Substitutions in a minibinder against a DUF3168 domain-containing protein

The target was a DUF3168 domain-containing protein from Hyphomicrobiales.

Target sequence: MTNLATRDAVKALVAALQSDTALGAFTITDRPARPSALPHIRVGPVSEEPWSTGTSNGAKLSVSLALTSRSGSFSLLVDAADAIAALLETPLTITAATSVVQRLTTTRFAHEPSGNLERATLSVALLIDLGDAP

Starting binder sequence: QEVYELKRSRRIKTGRYPYRLPGARPDEPITVRFEGNKIFIESDNNEIIYENLTEKQIREFRRMVKELAKQ

Predicted starting complex, target first:
């Protein structure tokens, strides 16, 4: 049950990323970027903690997004991070669950000298409510 | 440490991408701190960190932050 909720939440996040027109230039996968597939968003890893309120079961998720580009500046990745933050203002549609909190908590931008790449690592916090447990 | 306080985050036409805090409100105050080859941009609920910046990138960022801090 907990693994299913995490999978469904991540699946909903991926679907939202893939359908967002502001992110249309990005290849989105769960694998490391290939040089020919830039700009790129890697989804994962995911960490999960149980969360409950006594009458409600849930999970706290931290989803890592790794963005990579070769554009000569951070502009493309900053725009992408801004689009992701905006996307998270609308609740994700998750099978049999409700997203209570969705937000971008930490964003790191770095130049990667080996390959002259720009990198961004985003931490997305999701707090998922699975409903009552009888 | 070299620290600047910007009274509000702005989305301006001449805005520089390093000043934008993804997810921040336009009127949210931010603190910009320079440390070696890193830049930290912080607000109440959000943090942006730039790492491994070149000296040119740091100089350009610092110039822009100084100008905004005067406003």
């Amino acid at each position: 049950m907990t693994n299913l909720a995490t999978r469904d939440a991540v699946k909903a996040l991926v679907a939202a990323l893939q359908s967002d027109t502001a992110l249309g230039a990005f290849t989105i996968t769960d694998r490391p970027a290939r040089p020919s597939a830039l700009p790129h968003i890697r989804v994962g890893p995911v960490s999960e903690e149980p969360w409950s309120t006594g009458t409600s079961n849930g999970a706290k998720l931290s989803v890592s997004l790794a963005l990579t580009s070769r554009s000569g500046s951070f502009s493309l990745l900053v725009d992408a991070a801004d689009a992701i933050a905006a996307l998270l203002e609308t609740p994700l549609t998750i099978t049999a669950a409700t997203s209570v909190v969705q937000r971008l908590t930490t964003t790191r931008f770095a130049h990667e000298p080996s390959g002259n790449l720009e990198r961004a690592t985003l931490s997305v916090a999701l707090l998922i409510d699975l409903g009552d447990a009888p | 440490q070299e620290v600047y306080e910007l009274k509000r985050s702005r989305r301006i036409k001449t805005g520089r991408y390093p000043y934008r805090l993804p997810g921040a409100r336009p009127d949210e105050p931010i603190t910009v701190r320079f440390e070696g080859n890193k830049i930290f941009i912080e607000s109440d609920n959000n943090e942006i960190i730039y790492e491994n910046l070149t000296e040119k990138q740091i100089r350009e960022f610092r110039r822009m932050v100084k100008e905004l801090a005067k406003q």

All structures and binding effects described here were predicted by computation, and none is an experimental finding.

Design 1 introduced Y17R/N45L/I48T. Binder Y17, on strand 3, had grazed target S75, loop residue N45 had brushed target R103 and T105, and I48, on strand 6, had packed against target F109. The predicted grip tightened, and this design became the incumbent. R17 formed a salt bridge with target D79, L45 lay against target R103, and T48 kept the F109 contact while hydrogen bonding to target T107. Any of these could have contributed.

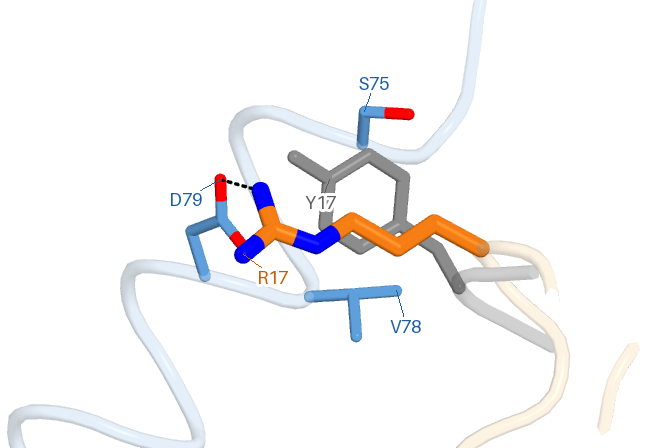
Y17R beside target S75, V78 and D79, with the old side chain in gray, the new one in orange and target residues in blue. Each close-up shows one of several predicted models, with close polar atoms joined by dashes; the description keeps to bonds found in a majority of the models.

Design 2 tried T14A/P18T. Binder T14, on strand 2, had no lasting target contact, while P18, on strand 3, rested on target F74. The pair raised predicted binding and was carried forward. A14 stayed clear of the target, T18 only skimmed target F74 and V78, and binder R17 now lay on F74. Replacing proline may have let the strand settle differently, though neither substitution was tested alone.

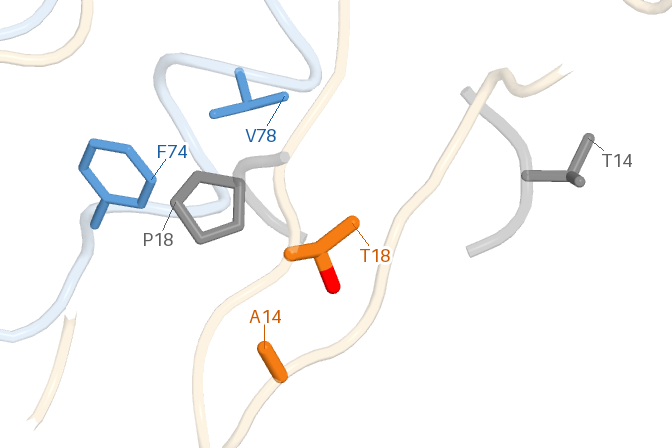
P18T and T14A, shown with target F74 and V78.

Design 3 made the single substitution E51K on strand 6. Binder E51 had packed against target R108, formed a salt bridge with it and hydrogen bonded to the backbone of target F109. The complex was predicted to bind far less tightly than the incumbent, and the substitution was dropped. No reliable binding arrangement emerged. Lysine probably turned an attraction to R108 into repulsion between positive charges.

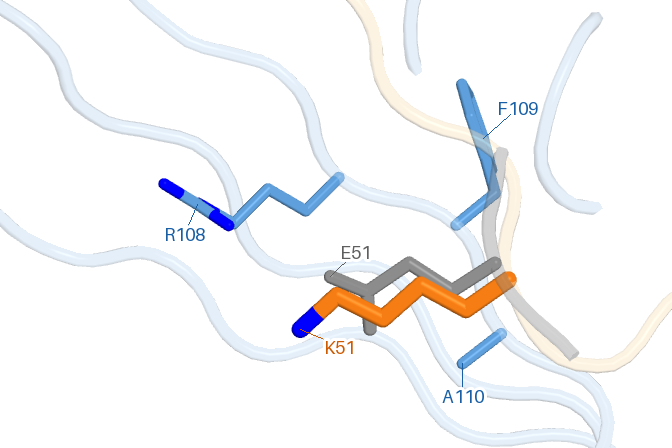
E51K near target R108, F109 and A110.

Design 4 combined I49Q/Y50F/E51Y. Binder I49 had paired through its backbone with target T107 and F109 and leaned on R108, Y50 had touched target F74 and F109, and E51 had held the R108 salt bridge. The modelled interface bound much worse, so the incumbent stayed. The binder could not be placed with confidence. Losing the acid at position 51 was a plausible cause, but its neighbours had changed too.

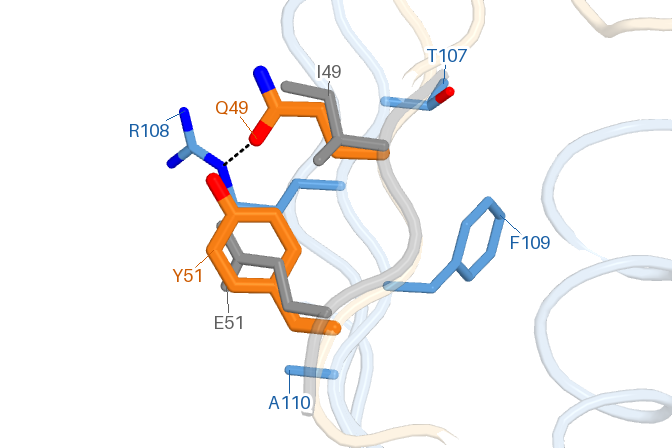
E51Y and I49Q alongside target T107, R108, F109 and A110.

Design 5 carried R10H/I49R/N52P. In the binder's loops, R10 had no regular target partner and N52 hydrogen bonded to the backbone of target H111; I49 lay against target R108. With these in place, the binder was predicted to underperform the incumbent and was set aside. R49 preserved the strand pairing but brought a positive charge close to R108, and P52 rested on H111 without the hydrogen bond. Either could have been costly.

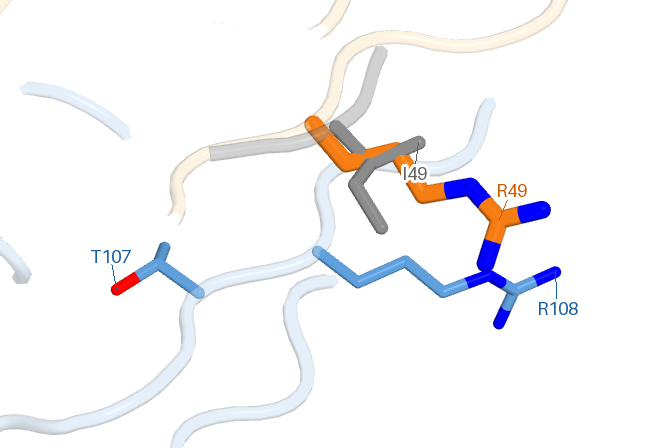
I49R next to target T107 and R108.

Design 6 introduced R20T/P22D/G23S. Binder R20, on strand 3, had lain across target V78 and D82, forming a salt bridge with the latter. In the following loop, P22 touched target A81 and F109, and G23 grazed target D82 and A85. The combination badly hurt predicted binding and was discarded. It gave no dependable model of the complex. Removing arginine and adding aspartate near an acidic target helix probably spoiled the charge match.

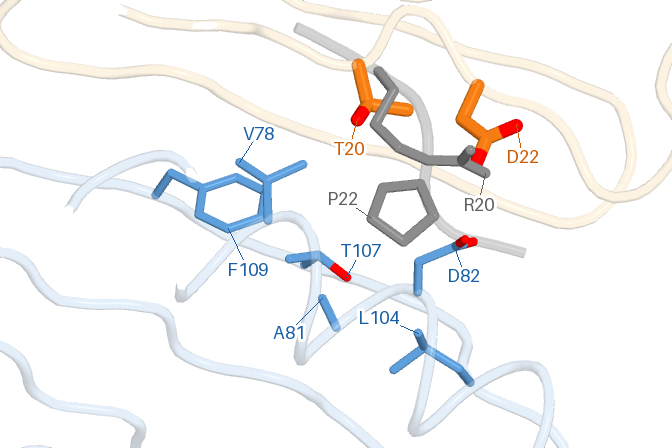
P22D and R20T laid onto the earlier design's pose, with target V78, A81, D82 and F109.

Design 7 tested R17Y/I49L. Binder R17 had rested on target F74, and I49 on target R108. The computed grip loosened, leaving the incumbent in place. Y17 contacted target S73 instead of F74, while L49 kept the same partners as isoleucine. The lost F74 contact may have mattered, as may leucine's weaker preference for strands.

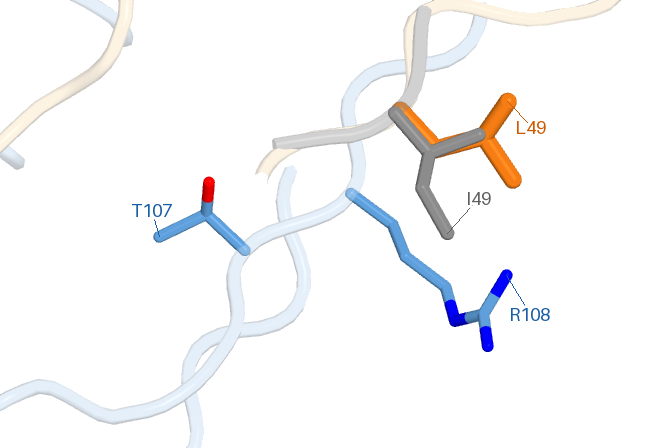
I49L beside target T107 and R108.

Design 8 made R10Q/E51V/N52D. Binder R10 had no steady partner, E51 paired with target R108, and N52 bonded to the target H111 backbone. These substitutions sharply lowered predicted binding and were not kept. V51 retained the backbone bond to target F109 and packed against target R108 and A110, but could form no salt bridge, and D52 only brushed A110 and H111. Nonpolar packing apparently could not replace the lost polar interactions.

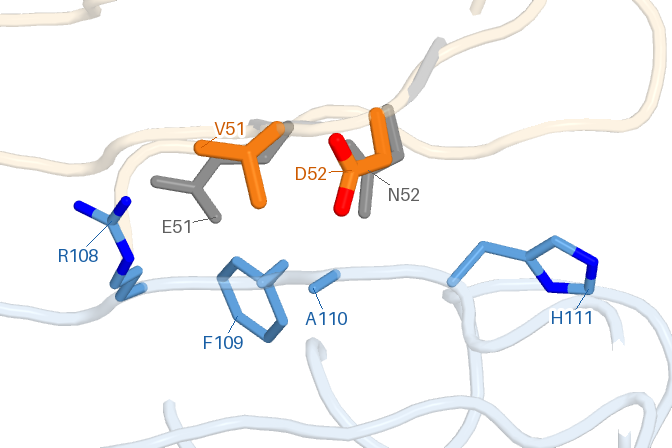
E51V and N52D with target R108, F109, A110 and H111.

Design 9 changed one loop residue, G23E. The binder's glycine had made only slight contact with target D82 and A85. The complex was predicted to bind far more tightly, and the variant became the incumbent. E23 itself merely grazed A85. Elsewhere, binder Y19 gained contact with target F74 and binder N46 reached target R103 and T105, while binder R20 and P22 lost some packing. Replacing flexible glycine may have reshaped the loop and shifted the binder, but E23's own contacts did not explain the gain.

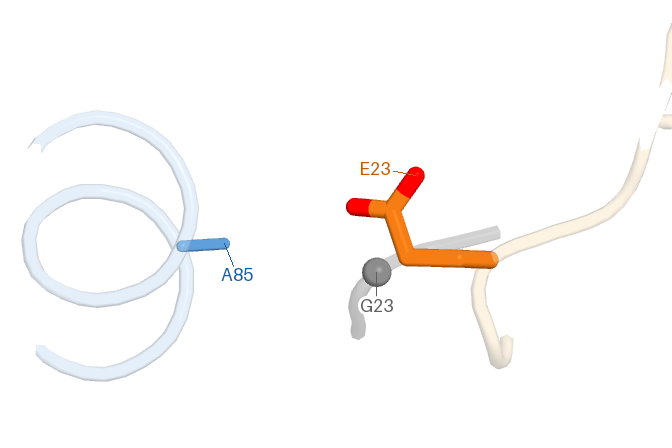
G23E near target A85, with the old binder laid onto the new pose.

Design 10 tried K13R/E60D/R63E, on strand 2 and the binder's helix. None of the original residues consistently touched the target. The modelled interface bound about as well as before, and the incumbent was retained. The replacements also made no lasting contact, which probably explained why even a charge reversal was tolerated.

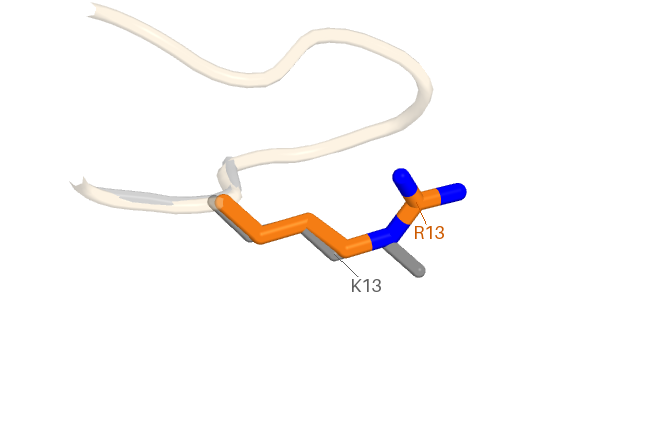
K13R, with no target residue close enough to be drawn.

Design 11 combined R11K/Y19V/R20L. Binder R11, on strand 2, had formed salt bridges with target D79 and D82, Y19 had rested on target F74, and R20 had touched target A81 and paired with D82. The variant fell far short of the incumbent in predicted binding and was dropped. Its position on the target was uncertain. Lysine preserved a charge, but leucine could not pair with D82 and valine probably lacked the reach to cover F74.

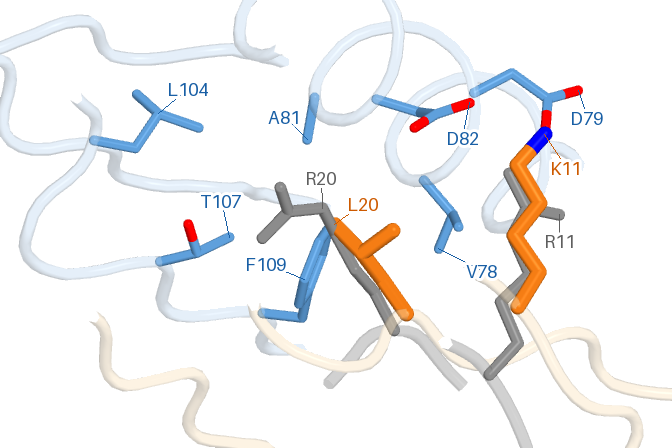
R20L and R11K with target V78, D79, A81 and D82.

Design 12 introduced N46L/E47R/E51S. Binder N46 had hydrogen bonded to target R103 and touched T105, E47 had paired with the target backbone at T105 and T107 and contacted T106, and E51 had engaged target R108 and A110. The set greatly hurt predicted binding, so the incumbent stood. No convincing complex was obtained. The substitutions removed acids facing a target strand that carries arginines, and the loss of E51 alone might have been enough.

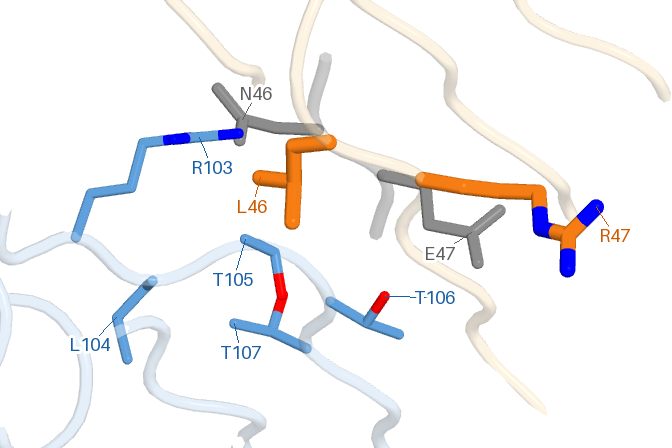
N46L and E47R laid onto the earlier design's pose, along target R103 to T107.

Design 13 carried Y19H/E23D. Binder Y19 had packed against target F74, and E23 had skimmed target A85. The predicted grip loosened greatly, and neither substitution was kept. H19 left F74 and only brushed target V78, D23 had no steady contact, and binder R17 also came off F74. The smaller, more polar ring may have suited this hydrophobic patch poorly, although shortening the side chain at 23 could also have contributed.

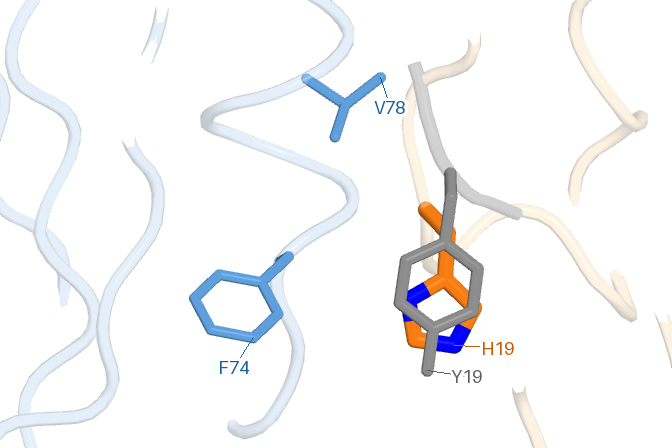
Y19H beside target F74 and V78.

Design 14 tested N46S alone, replacing the binder loop residue that bonded to target R103 and rested on T105. The substitution left predicted binding essentially intact, and the incumbent kept N46. Serine only grazed target L104 and T105, suggesting that the asparagine's contacts contributed little.

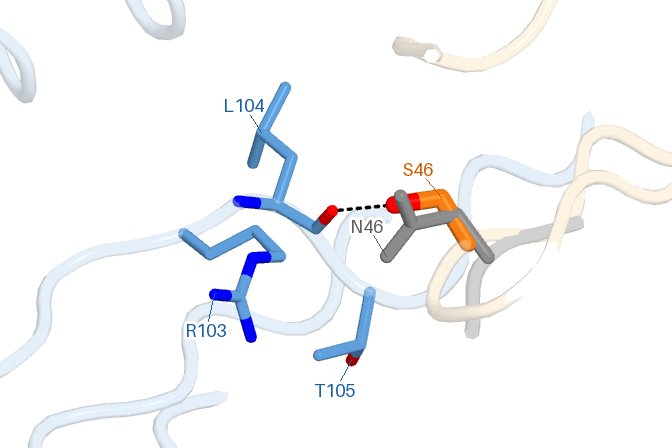
N46S near target R103, L104 and T105.

Design 15 made S9R/K56E/V65A, in a binder loop and the helix. None of these positions had a regular target contact. The complex was predicted to bind more tightly, and this design became the incumbent. The new side chains likewise had no steady partners, so contacts offered no explanation. An effect on the binder's fold or charge distribution was possible.

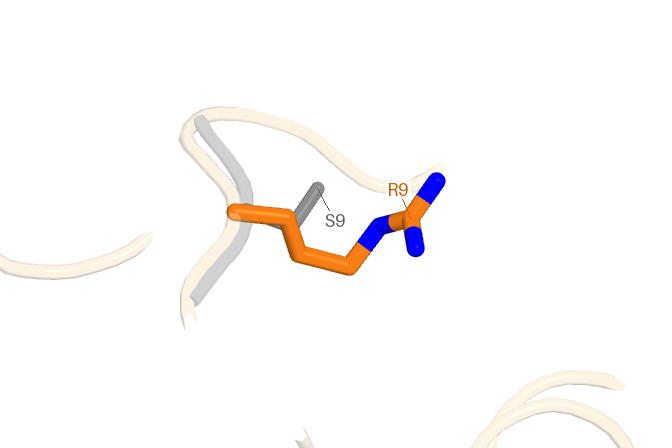
S9R, with no target residue near enough to be shown.

Design 16 tried R20M/Y50H/E51M. Binder R20 and E51 had formed salt bridges with target D82 and R108, respectively, and Y50 had touched target F74 and F109. The computed interface bound much worse, and the variant was discarded. M20 packed against target V78, A81, D82 and F109, and M51 against R108 and A110, but both salt bridges were gone. Binder H50 and Y19 also lost contact with F74. The added packing seemingly could not offset these losses.

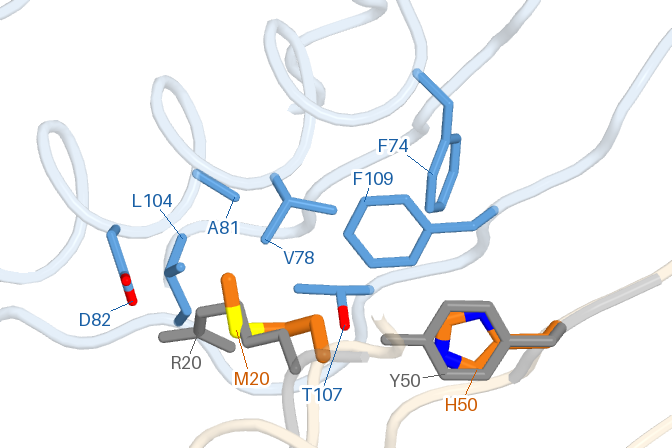
R20M and Y50H with target F74, V78, A81, D82 and F109.

Design 17 combined R20E/E47I/I49F. Binder R20 had paired with target D82, while E47 and I49 had bonded to the target backbone at T105, T107 and F109. The binder was predicted to underperform the incumbent by a wide margin and was not kept. It found no well-defined placement. Glutamate facing D82 probably caused repulsion, though the strand substitutions may have shared the blame.

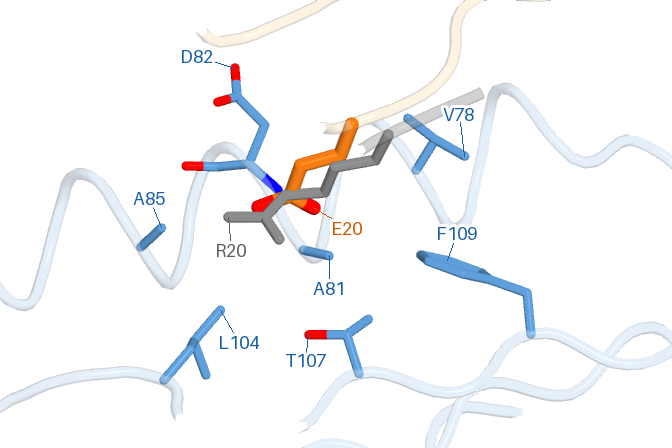
R20E near target V78, A81, D82 and A85.

Design 18 introduced R17S/Y19V/T48N. Binder R17 and Y19 had both rested on target F74, and T48 had bonded to target T107 and touched F109. The combination severely hurt predicted binding, so the incumbent remained. S17 still touched F74 and bonded to its backbone, and binder T18 engaged target S75. However, V19 only grazed target V78, and N48 kept the T107 bond without the F109 contact. Poorer coverage of the target's phenylalanines was a likely reason.

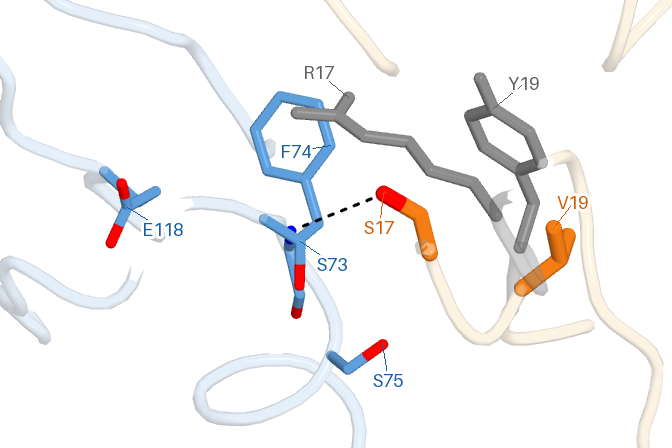
R17S and Y19V with target S73, F74, S75 and E118.

Design 19 made R17F, replacing a binder arginine that lay on target F74. The predicted grip neither tightened nor loosened appreciably, and the incumbent kept R17. F17 also rested on F74, while binder E51 and Q57 gained hydrogen bonds to target H111. In this background, packing at position 17 appeared sufficient without a positive charge.

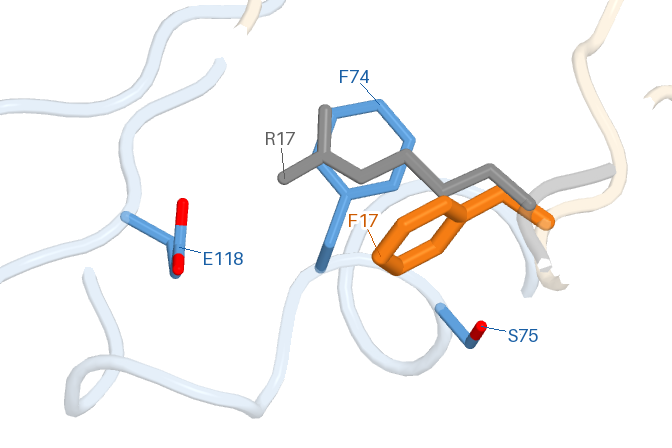
R17F beside target F74, S75 and E118.

The best design overall was design 15, carrying S9R/T14A/Y17R/P18T/G23E/N45L/I48T/K56E/V65A. It was predicted to bind far better than the starting binder, with a confidently modelled interface.

Final binder sequence: QEVYELKRRRRIKAGRRTYRLPEARPDEPITVRFEGNKIFIESDLNETIYENLTEEQIREFRRMAKELAKQ

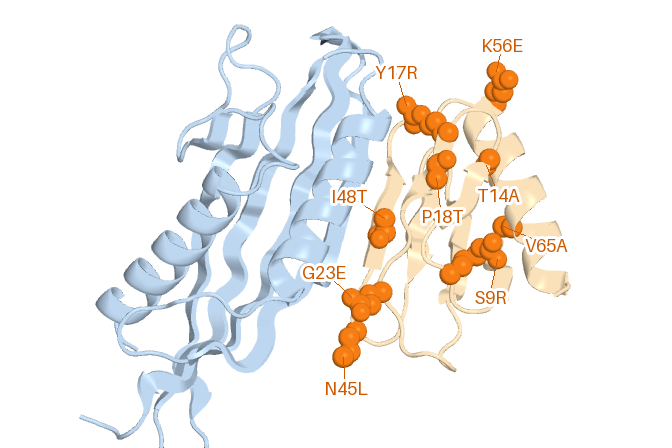
The whole final complex, with the target in pale blue, the binder in pale orange and side chains that differ from the start as orange spheres.

Overall, the predictions favored a binder strand, residues 47 to 51, paired backbone to backbone with target T105, T107 and F109. Along it they favored threonine at 48, isoleucine at 49 and, most clearly, glutamate at 51 opposite target R108, followed by N52 bonding to target H111. Against the target's helical face, they favored arginines at binder 11 and 20 to meet D79 and D82, tyrosines at 19 and 50 to cover F74, and arginine or phenylalanine at 17 to rest on the same ring. Most of these preferences were inferred from combined substitutions. Glutamate at binder 23 gave a large predicted gain on its own despite little contact, whereas position 46 tolerated serine.

The predictions argued against positive charges facing target R108, acids at binder 20 and 22 near the acidic helix, smaller side chains at 19, and trading the salt bridges for nonpolar packing.